The starting design was a nanobody of 115 residues, modelled against a surface made largely of β-strands on an usher protein from Haemophilus influenzae. The target sequence may represent only one domain of that protein.

Target sequence: MIDFETKRNRLVLFNLTRTNGELLPMASEAYDEQGQFVGYVVQNGVLFAGGLQQPKGTIKVSWGNGEQNQCHFDYSVNLDNATQMQQYEKVCQ

Starting nanobody: QLQLVESGGGLVQAGGSMRLSCAASRNISDYFMGWHRQAPGKQRELVAKIIDGITGYADSVKGRFTISRDNTKNTVYLQMNSLKVEDTAVYYCAAFVIDDYAFYWGQGTQVTVSS

Modelled complex:
Amino acid sequence: MIDFETKRNRLVLFNLTRTNGELLPMASEAYDEQGQFVGYVVQNGVLFAGGLQQPKGTIKVSWGNGEQNQCHFDYSVNLDNATQMQQYEKVCQ
Amino acid sequence: QLQLVESGGGLVQAGGSMRLSCAASRNISDYFMGWHRQAPGKQRELVAKIIDGITGYADSVKGRFTISRDNTKNTVYLQMNSLKVEDTAVYYCAAFVIDDYAFYWGQGTQVTVSS
Repeated sequence: MIDFETKRNRLVLFNLTRTNGELLPMASEAYDEQGQFVGYVVQNGVLFAGGLQQPKGTIKVSWGNGEQNQCHFDYSVNLDNATQMQQYEKVCQ
Repeated sequence: QLQLVESGGGLVQAGGSMRLSCAASRNISDYFMGWHRQAPGKQRELVAKIIDGITGYADSVKGRFTISRDNTKNTVYLQMNSLKVEDTAVYYCAAFVIDDYAFYWGQGTQVTVSS
């Protein structure tokens, strides 16, 4: 198979906060600009993003239907760094 | 190394039902488990997820698909009802394991829905 199914060396963590002070719900889903699933929010608002295909872009985080149940943030990361966990602080609006 | 093996796929008529199984090589009770699918020429999409008692579904399958888990058998299921030709895809079981900092994937099982 030509695709490597496990991408753990490309896992990027985003510590997400919201402007209203609420934590993002556990199991919230993250999607890239093409609508592709890229990861889950786990405890304490941390997004584990393992499916990023682009070094820059916008991620949508969703926990339900409608605009009240989603937020977005822009990111810029280094996808070529396979040796260290990358971790960023972001406001999801 | 977590191994995930999907089974239960095959050919089914539109409007029919099918149940997929995903057998895990170890206890999965604490993992983010999900079913993804990839139709020919399309990108892989998450269709259903389960963690603890939380389940979620893509809009395209809500009301028709049900994810469930049997922790005594280390198995996750996808019950698919009212199948449509658009549901034709390879279905993959996936686990996200926080302590491993990793996603694990099965090799997939083909579901083909004929009109």

Residues are numbered sequentially along each chain, not by an antibody scheme. In the binder's CDR3, Phe96, Ile98, Tyr101 and Phe103 covered a mostly hydrophobic patch that included the target's Leu11, Phe37, Tyr40, Val42 and Phe48. Phe32 of CDR1 and the framework residues His36 and Leu46 leaned on the same patch, while Lys49 of CDR2 paired with target Glu29. All structures and binding effects described here were computed, not measured. Each round altered the baseline, meaning the best design up to that point.

Round 1 combined K49M, I54M and Y101F. Binder Lys49 had formed a salt bridge with target Glu29 and a hydrogen bond to the backbone of Ala27, Ile54 had grazed target Met26, and Tyr101 had rested on target Leu11, Phe48 and Met85. The predicted effect was strongly negative, and no reliable binding pose emerged. Methionine has roughly the reach of lysine but lacks its charged, hydrogen-bonding tip, which was one plausible cause.

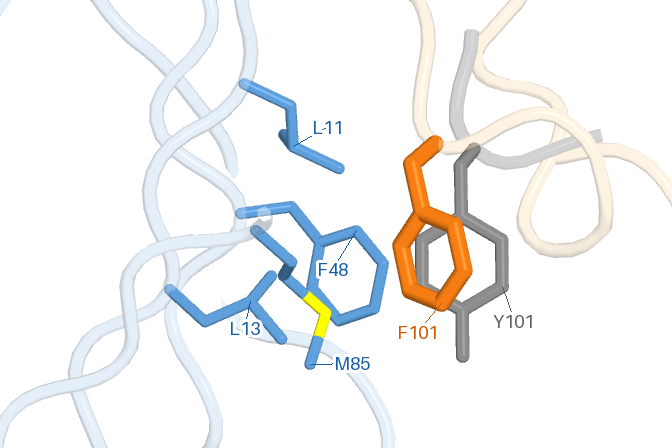
Y101F beside target Leu11, Leu13, Phe48 and Met85, with the old side chain gray, the new one orange and the target's residues blue. The close-ups each come from a single predicted structure, whose polar contacts are dashed; the text follows the consensus of the predictions, so the two can differ.

Round 2 paired K49M, at the partner of target Glu29, with F103V, whose original ring lay across target Phe37, Gly39, Tyr40 and Gly50. This variant was a far poorer predicted binder and could not be placed with confidence. Giving up a salt bridge and a broad aromatic surface together may have left too little to hold it.

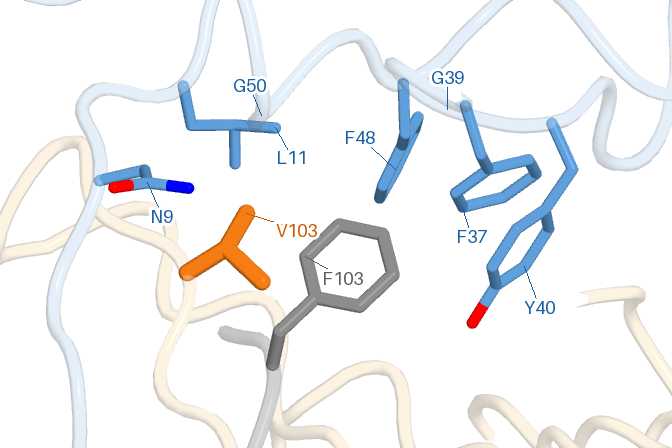
F103V among target residues including Phe37, Gly39, Tyr40 and Gly50.

In round 3, K49S shortened the same lysine, and Y101E replaced the ring touching target Leu11, Phe48 and Met85. A large predicted loss followed, with no dependable pose. Serine was probably too short to reach target Glu29, and a carboxylate is costly to bury among nonpolar groups.

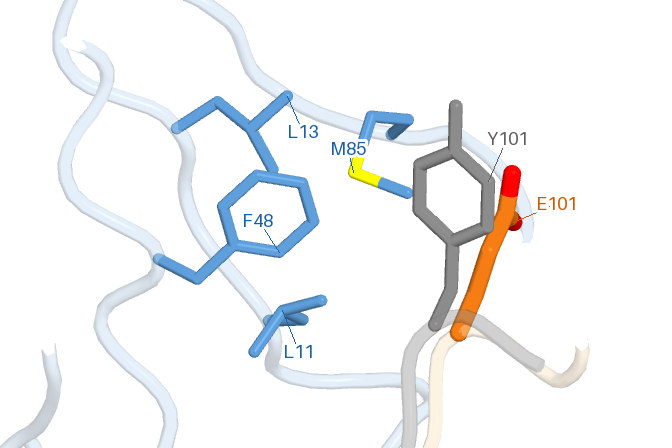
Y101E laid onto the earlier design's pose, near target Leu11, Leu13, Phe48 and Met85.

Round 4 introduced D52G, I98E and Y101D. Binder Asp52 had only brushed target Met26, whereas Ile98 lay against target Val42 and shared target Phe48 with Tyr101. The changes were expected to hurt badly, and the binder's position became uncertain. Since its Lys49 was intact, the likeliest explanation was the pair of acids facing the hydrophobic patch.

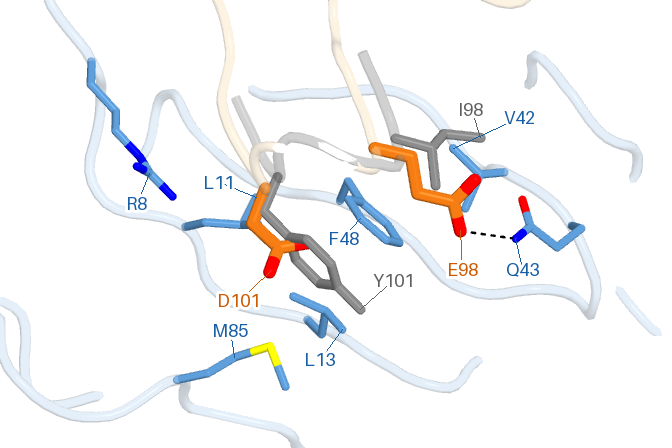
Y101D and I98E with target residues including Leu11, Val42, Phe48 and Met85.

Round 5 brought K49T, opposite target Ala27 and Glu29, together with F103L, in place of the ring over target Phe37 and Tyr40. The result was a large predicted loss without a convincing pose. Threonine cannot make a salt bridge, although this round alone could not separate that from the removal of the ring.

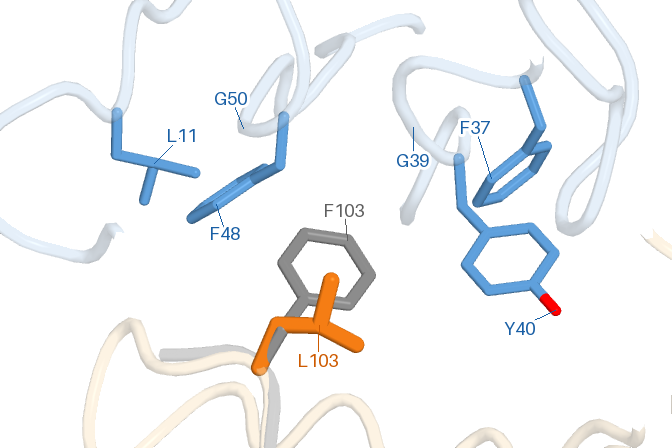
F103L laid onto the earlier design's pose, with target Phe37, Gly39, Tyr40 and Gly50.

Round 6 combined Y31D, D99E and F103L. Binder Tyr31 and Asp99 had no consistent contacts, while Phe103 covered target Phe37, Gly39, Tyr40 and Gly50. The predicted effect was positive, and all three changes entered the baseline. Leu103 touched target Asn9 and Gly50 and made a main-chain hydrogen bond with Asn9. Binder Phe96 took over target Phe37 and Gly39, and binder Leu4 gained a backbone hydrogen bond to target Thr6, though a few packing contacts lapsed elsewhere. The smaller side chain may have let CDR3 settle along the target's strand, but the other two changes could also have contributed. In hindsight, K49T became the stronger suspect in round 5.

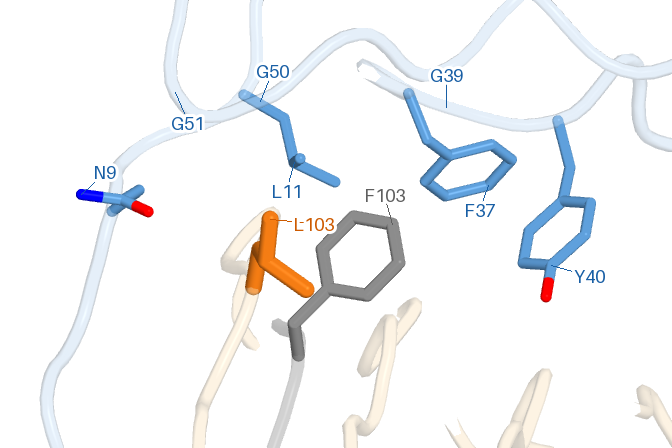
F103L with target residues including Asn9, Leu11, Phe37 and Gly50.

The changes in round 7 were F32Y and A102D. Binder Phe32 had contacted target Met26, Tyr40 and Val42, and Ala102 had touched target Arg8. The pair made a much poorer predicted binder. Asp102 formed a salt bridge with that arginine, but binder Tyr104 lost its hydrogen bond to it, and Tyr32 retained only target Val42. The new charge pair apparently could not repay what was disturbed.

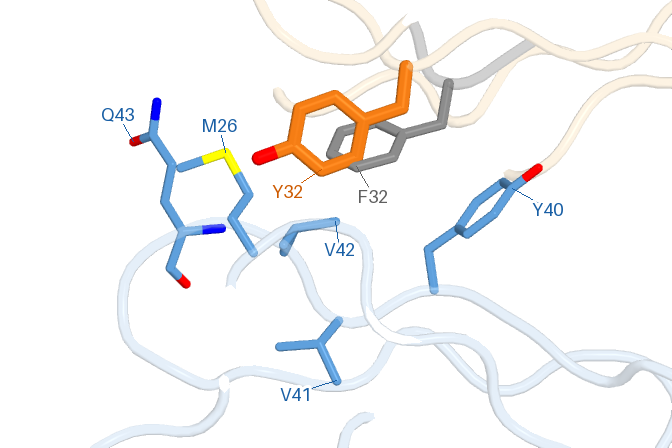
F32Y near target Met26, Tyr40 and Val42.

Round 8 tested F96P and Y104T. Binder Phe96 by then spanned target Leu11, Phe48 and the stretch from Phe37 to Tyr40, while Tyr104 lay on target Thr6 and hydrogen-bonded to Arg8. The predicted loss was large, leaving no well-defined complex. Both changes removed aromatic surface, and proline may also have distorted the base of CDR3.

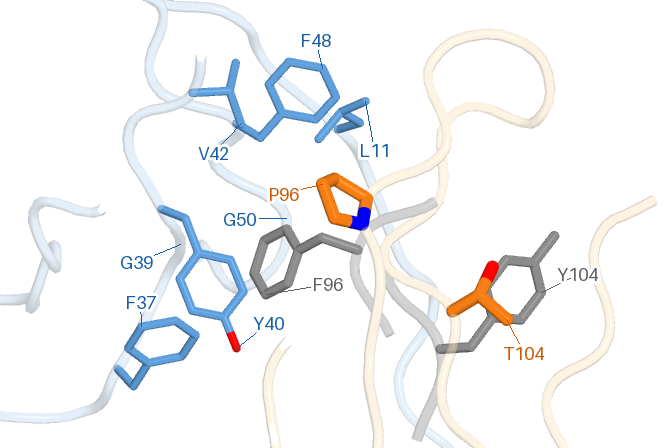
F96P and Y104T with target residues including Leu11, Phe37, Tyr40 and Phe48.

Round 9 comprised K49Q, D52W and I98M. The binder's lysine had engaged target Ala27, Glu29 and Tyr40, its aspartate had skimmed Met26, and its isoleucine had met Phe48. The predicted effect was sharply negative, with no trustworthy pose. Glutamine donates hydrogen bonds but is neutral, so the missing charge may have mattered, as may the bulk of tryptophan.

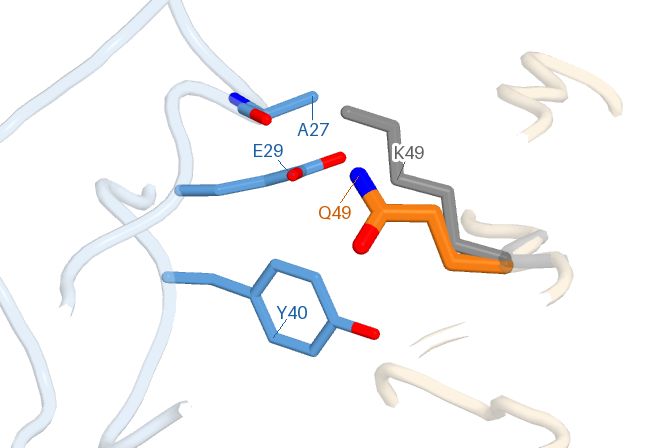
K49Q laid onto the earlier design's pose, beside target Ala27, Glu29 and Tyr40.

Round 10 joined I51Y with Y101H. Binder Ile51 had lightly touched target Met26, Ala27 and Tyr40, and Tyr101 had lain against target Leu13 and Met85 while pairing its backbone with Leu11. The variant was a poorer predicted binder. Tyr51 settled on target Met26, and His101 kept the backbone bond and target Met85 but lost Leu13. A smaller, more polar ring probably covered this nonpolar spot less well.

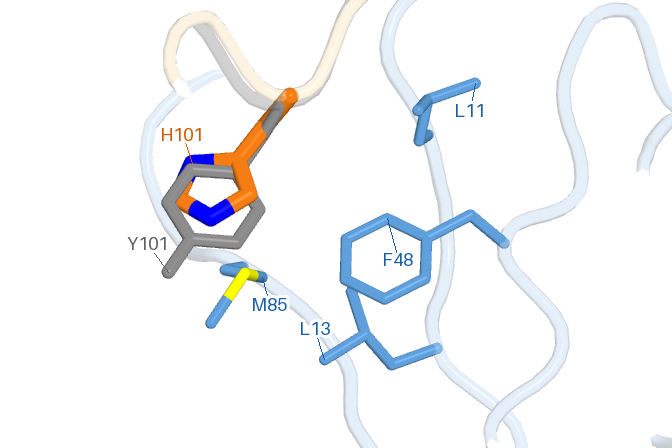
Y101H beside target Leu11, Leu13, Phe48 and Met85.

In round 11, K49I, F96D and Y104E replaced the binder's partner for target Glu29, its ring on the hydrophobic patch and its tyrosine on target Thr6 and Arg8. Together they were expected to hurt severely, and no pose was reliable. Any of them could have been responsible, though an aspartate facing target Leu11 and Phe48 seemed particularly unsuitable.

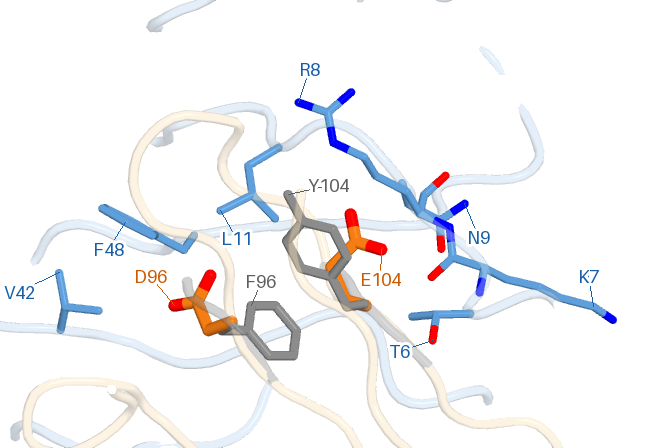
F96D and Y104E laid onto the earlier design's pose, with target Thr6, Arg8, Leu11 and Phe48.

Round 12 made the changes F96Y, L103K and Y104F. Binder Phe96 had occupied the hydrophobic patch, Leu103 had adjoined target Asn9 and Gly50, and Tyr104 had hydrogen-bonded to target Arg8. A steep predicted loss resulted, and the binder found no clear placement. Adding a hydroxyl and a charge near nonpolar surface, while removing a hydroxyl near the arginine, may have mismatched both sites.

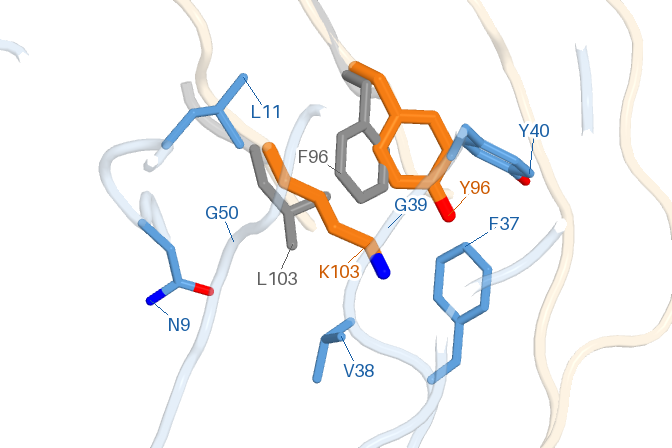
F96Y and L103K laid onto the earlier design's pose, with target Asn9, Leu11, Phe37 and Gly50.

Round 13 introduced A102Y and L103Y, where the alanine had touched only target Arg8 and the leucine had touched Asn9 and Gly50. This brought a predicted gain, and both were carried forward. Tyr102 stretched along target Arg8, Asn9 and Arg10 and hydrogen-bonded to Arg10, while Tyr103 kept the main-chain bond and reached target Leu11. Binder Gln1 replaced Tyr104 as a hydrogen-bond partner of target Arg8, and binder Ile98 regained target Val42. Tyrosine can lie flat against arginine while offering a polar tip, which plausibly suited this strand.

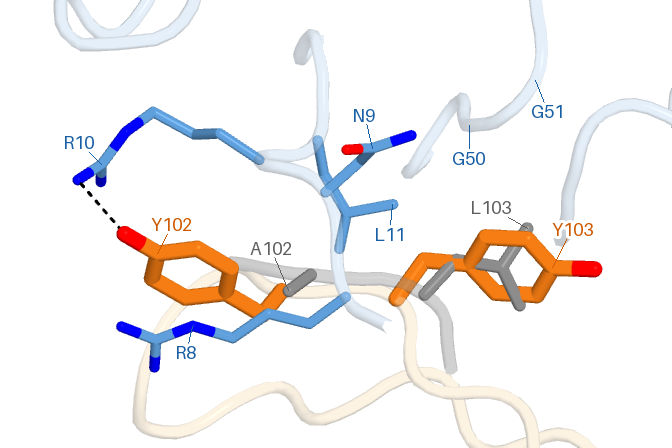
L103Y and A102Y with target Arg8, Asn9, Arg10, Leu11 and Gly50.

Round 14 tried G34S, Y102F and Y103W. Binder Gly34 had scarcely reached target Tyr40, and the two tyrosines had lined the target strand from Arg8 to Leu11. The predicted effect was strongly negative. Ser34 gained a hydrogen bond to target Tyr40, but Phe102 lacked the one to target Arg10, Trp103 traded target Leu11 and Gly50 for Phe37, and binder Gln1 left target Arg8. The missing hydroxyl or the bulky indole may have loosened the fit along the strand.

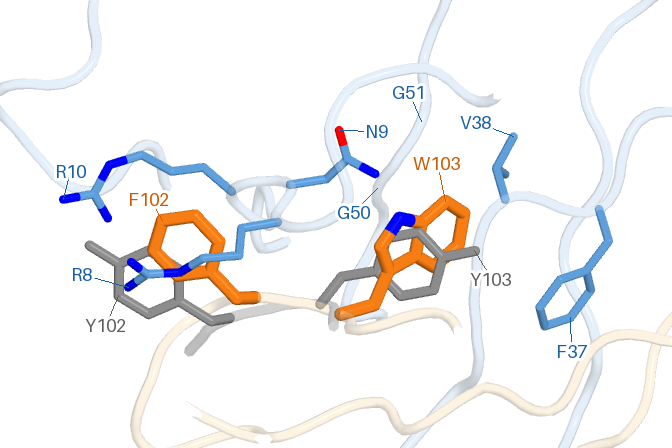
Y103W and Y102F with target residues including Arg8, Asn9, Arg10 and Phe37.

Round 15 applied F96L and Y103L. Binder Phe96 had covered target Leu11, Phe37, Gly39, Tyr40 and Phe48, and Tyr103 had rested on target Leu11 and Gly50. The variant was a better predicted binder and became the baseline. Leu96 retained target Leu11, Tyr40 and Phe48, while Leu103 kept only its backbone bond. Elsewhere, binder Phe32 reached target Ala27, and binder Asp59 and Trp105 hydrogen-bonded to target Asn65 and Asn9, respectively, as contacts with target Phe4 and a hydrogen bond to Thr6 disappeared. Smaller side chains may have allowed the whole binder to seat itself better.

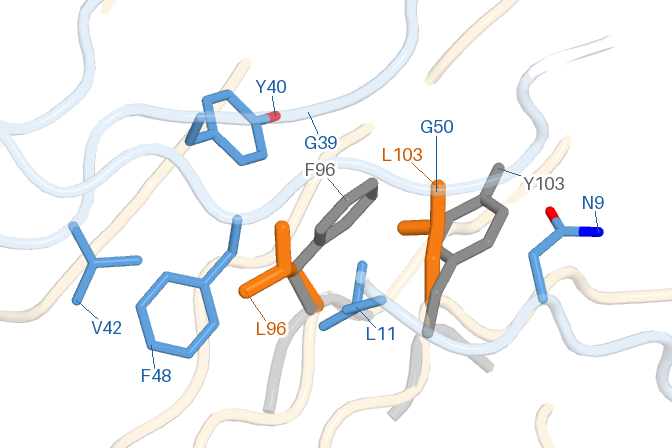
F96L and Y103L with target Asn9, Leu11, Tyr40 and Phe48.

Round 16 combined L96F, at the leucine on target Leu11, Tyr40 and Phe48, with Y101F, at the tyrosine on target Leu13, Phe48 and Met85. There was a large predicted loss. Phe96 spread over target Phe37, Val38 and Gly39, but neither new ring held Phe48, and Phe101 also lost target Leu13. Binder Phe32 and Ile98 shed contacts too. Because earlier baselines had accommodated Phe96, the removal of the tyrosine hydroxyl may have borne part of the cost.

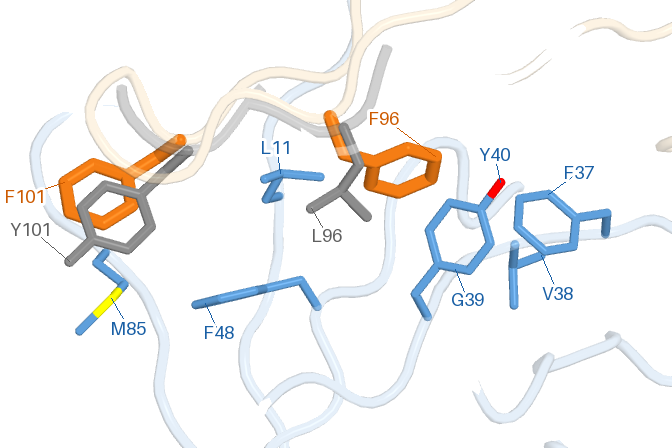
L96F and Y101F with target Leu11, Phe37, Tyr40, Phe48 and Met85.

In round 17, L96A trimmed the leucine on the hydrophobic patch, and Y102F altered the tyrosine bonded to target Arg10. These changes were expected to hurt greatly. Ala96 made no lasting contact, and Phe102 left its strand to lie loosely near target Met26 and Gln43. The displacement suggested that weakening both sites had let the binder slip into another orientation.

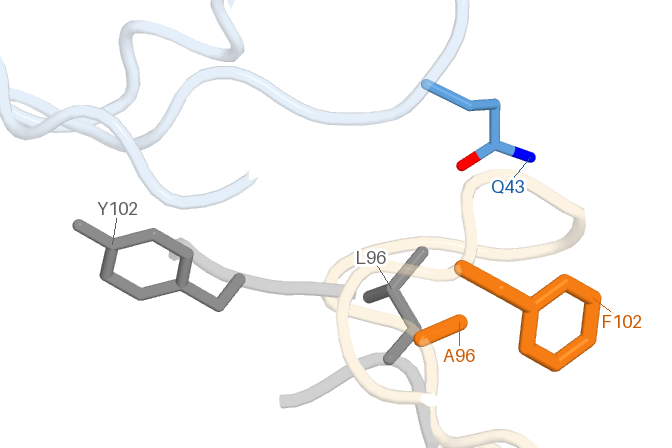
Y102F and L96A with target Gln43, the old binder laid onto the new pose.

Round 18 brought K49E, I98L and Y102V. The binder's lysine had held target Ala27, Glu29 and Tyr40, its isoleucine Val42 and Phe48, and its tyrosine Arg8 through Arg10. The outcome was a far poorer predicted binder with no credible pose. Repulsion between the new glutamate and target Glu29 was a likely contributor, along with valine's short reach.

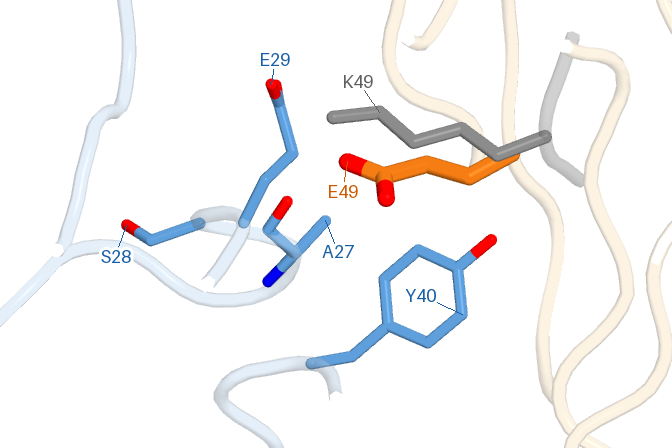
K49E beside target Ala27, Ser28, Glu29 and Tyr40.

Round 19 paired V97A with L103I. Binder Val97 had made only glancing contact with target Leu11, and Leu103 had bonded through its backbone to target Asn9. The predicted effect was about neutral, so the baseline stood. Ala97 remained marginal, while Ile103 kept the bond and added packing against target Asn9 and Leu11. Those added contacts brought no evident benefit, perhaps because the main chain mattered more here.

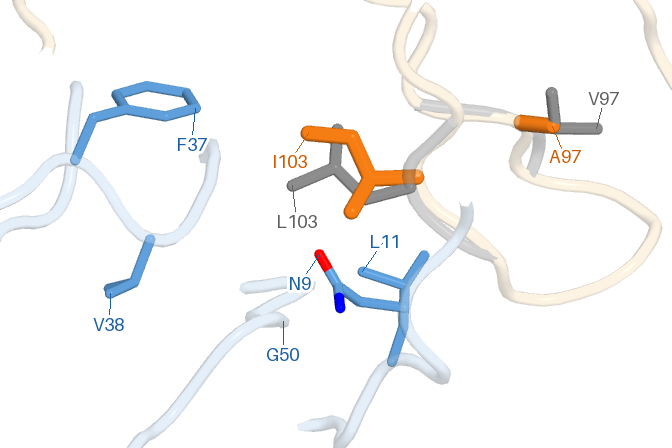
L103I and V97A with target Asn9, Leu11, Phe37, Val38 and Gly50.

The best design overall was that of round 15, which differed from the start by Y31D, F96L, D99E, A102Y and F103L. It was a far better predicted binder than the starting nanobody, and its interface was modelled with confidence.

Final nanobody: QLQLVESGGGLVQAGGSMRLSCAASRNISDDFMGWHRQAPGKQRELVAKIIDGITGYADSVKGRFTISRDNTKNTVYLQMNSLKVEDTAVYYCAALVIEDYYLYWGQGTQVTVSS

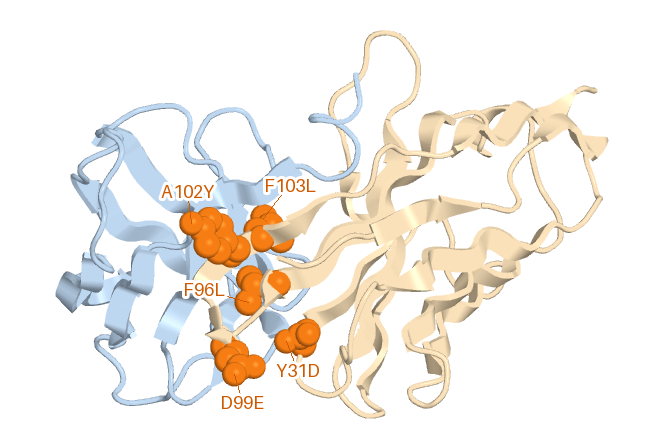
The whole final complex, with the target pale blue, the binder pale orange and the side chains that differ from the start as orange spheres.

The predictions favored a binder that covered the target's hydrophobic patch and ran CDR3 along the neighbouring strand, with the backbones of binder residues 101, 103 and 105 bonded to target Leu11, Asn9 and Lys7. On the binder, the preferred side chains were nonpolar at Phe32, Leu96 and Ile98, tyrosine at 101 against target Leu13, Phe48 and Met85, and tyrosine at 102 along target Arg8 and Arg10. Leucine and isoleucine served about equally at 103, where tyrosine was also accommodated. Binder Lys49 appeared to supply the polar anchor at target Ala27 and Glu29, since every variant without it lost a reliable pose.

No change was tested alone, so these preferences remain inferences. Within that limit, the predictions argued against replacing the binder's Lys49, putting charges at its positions 96, 98, 101 or 103, cutting position 96 down to alanine, or removing the hydroxyls of Tyr101 and Tyr102. They also gave no consistent reward for bulk, favoring moderate hydrophobic side chains at binder positions 96 and 103 over the rings that first stood there.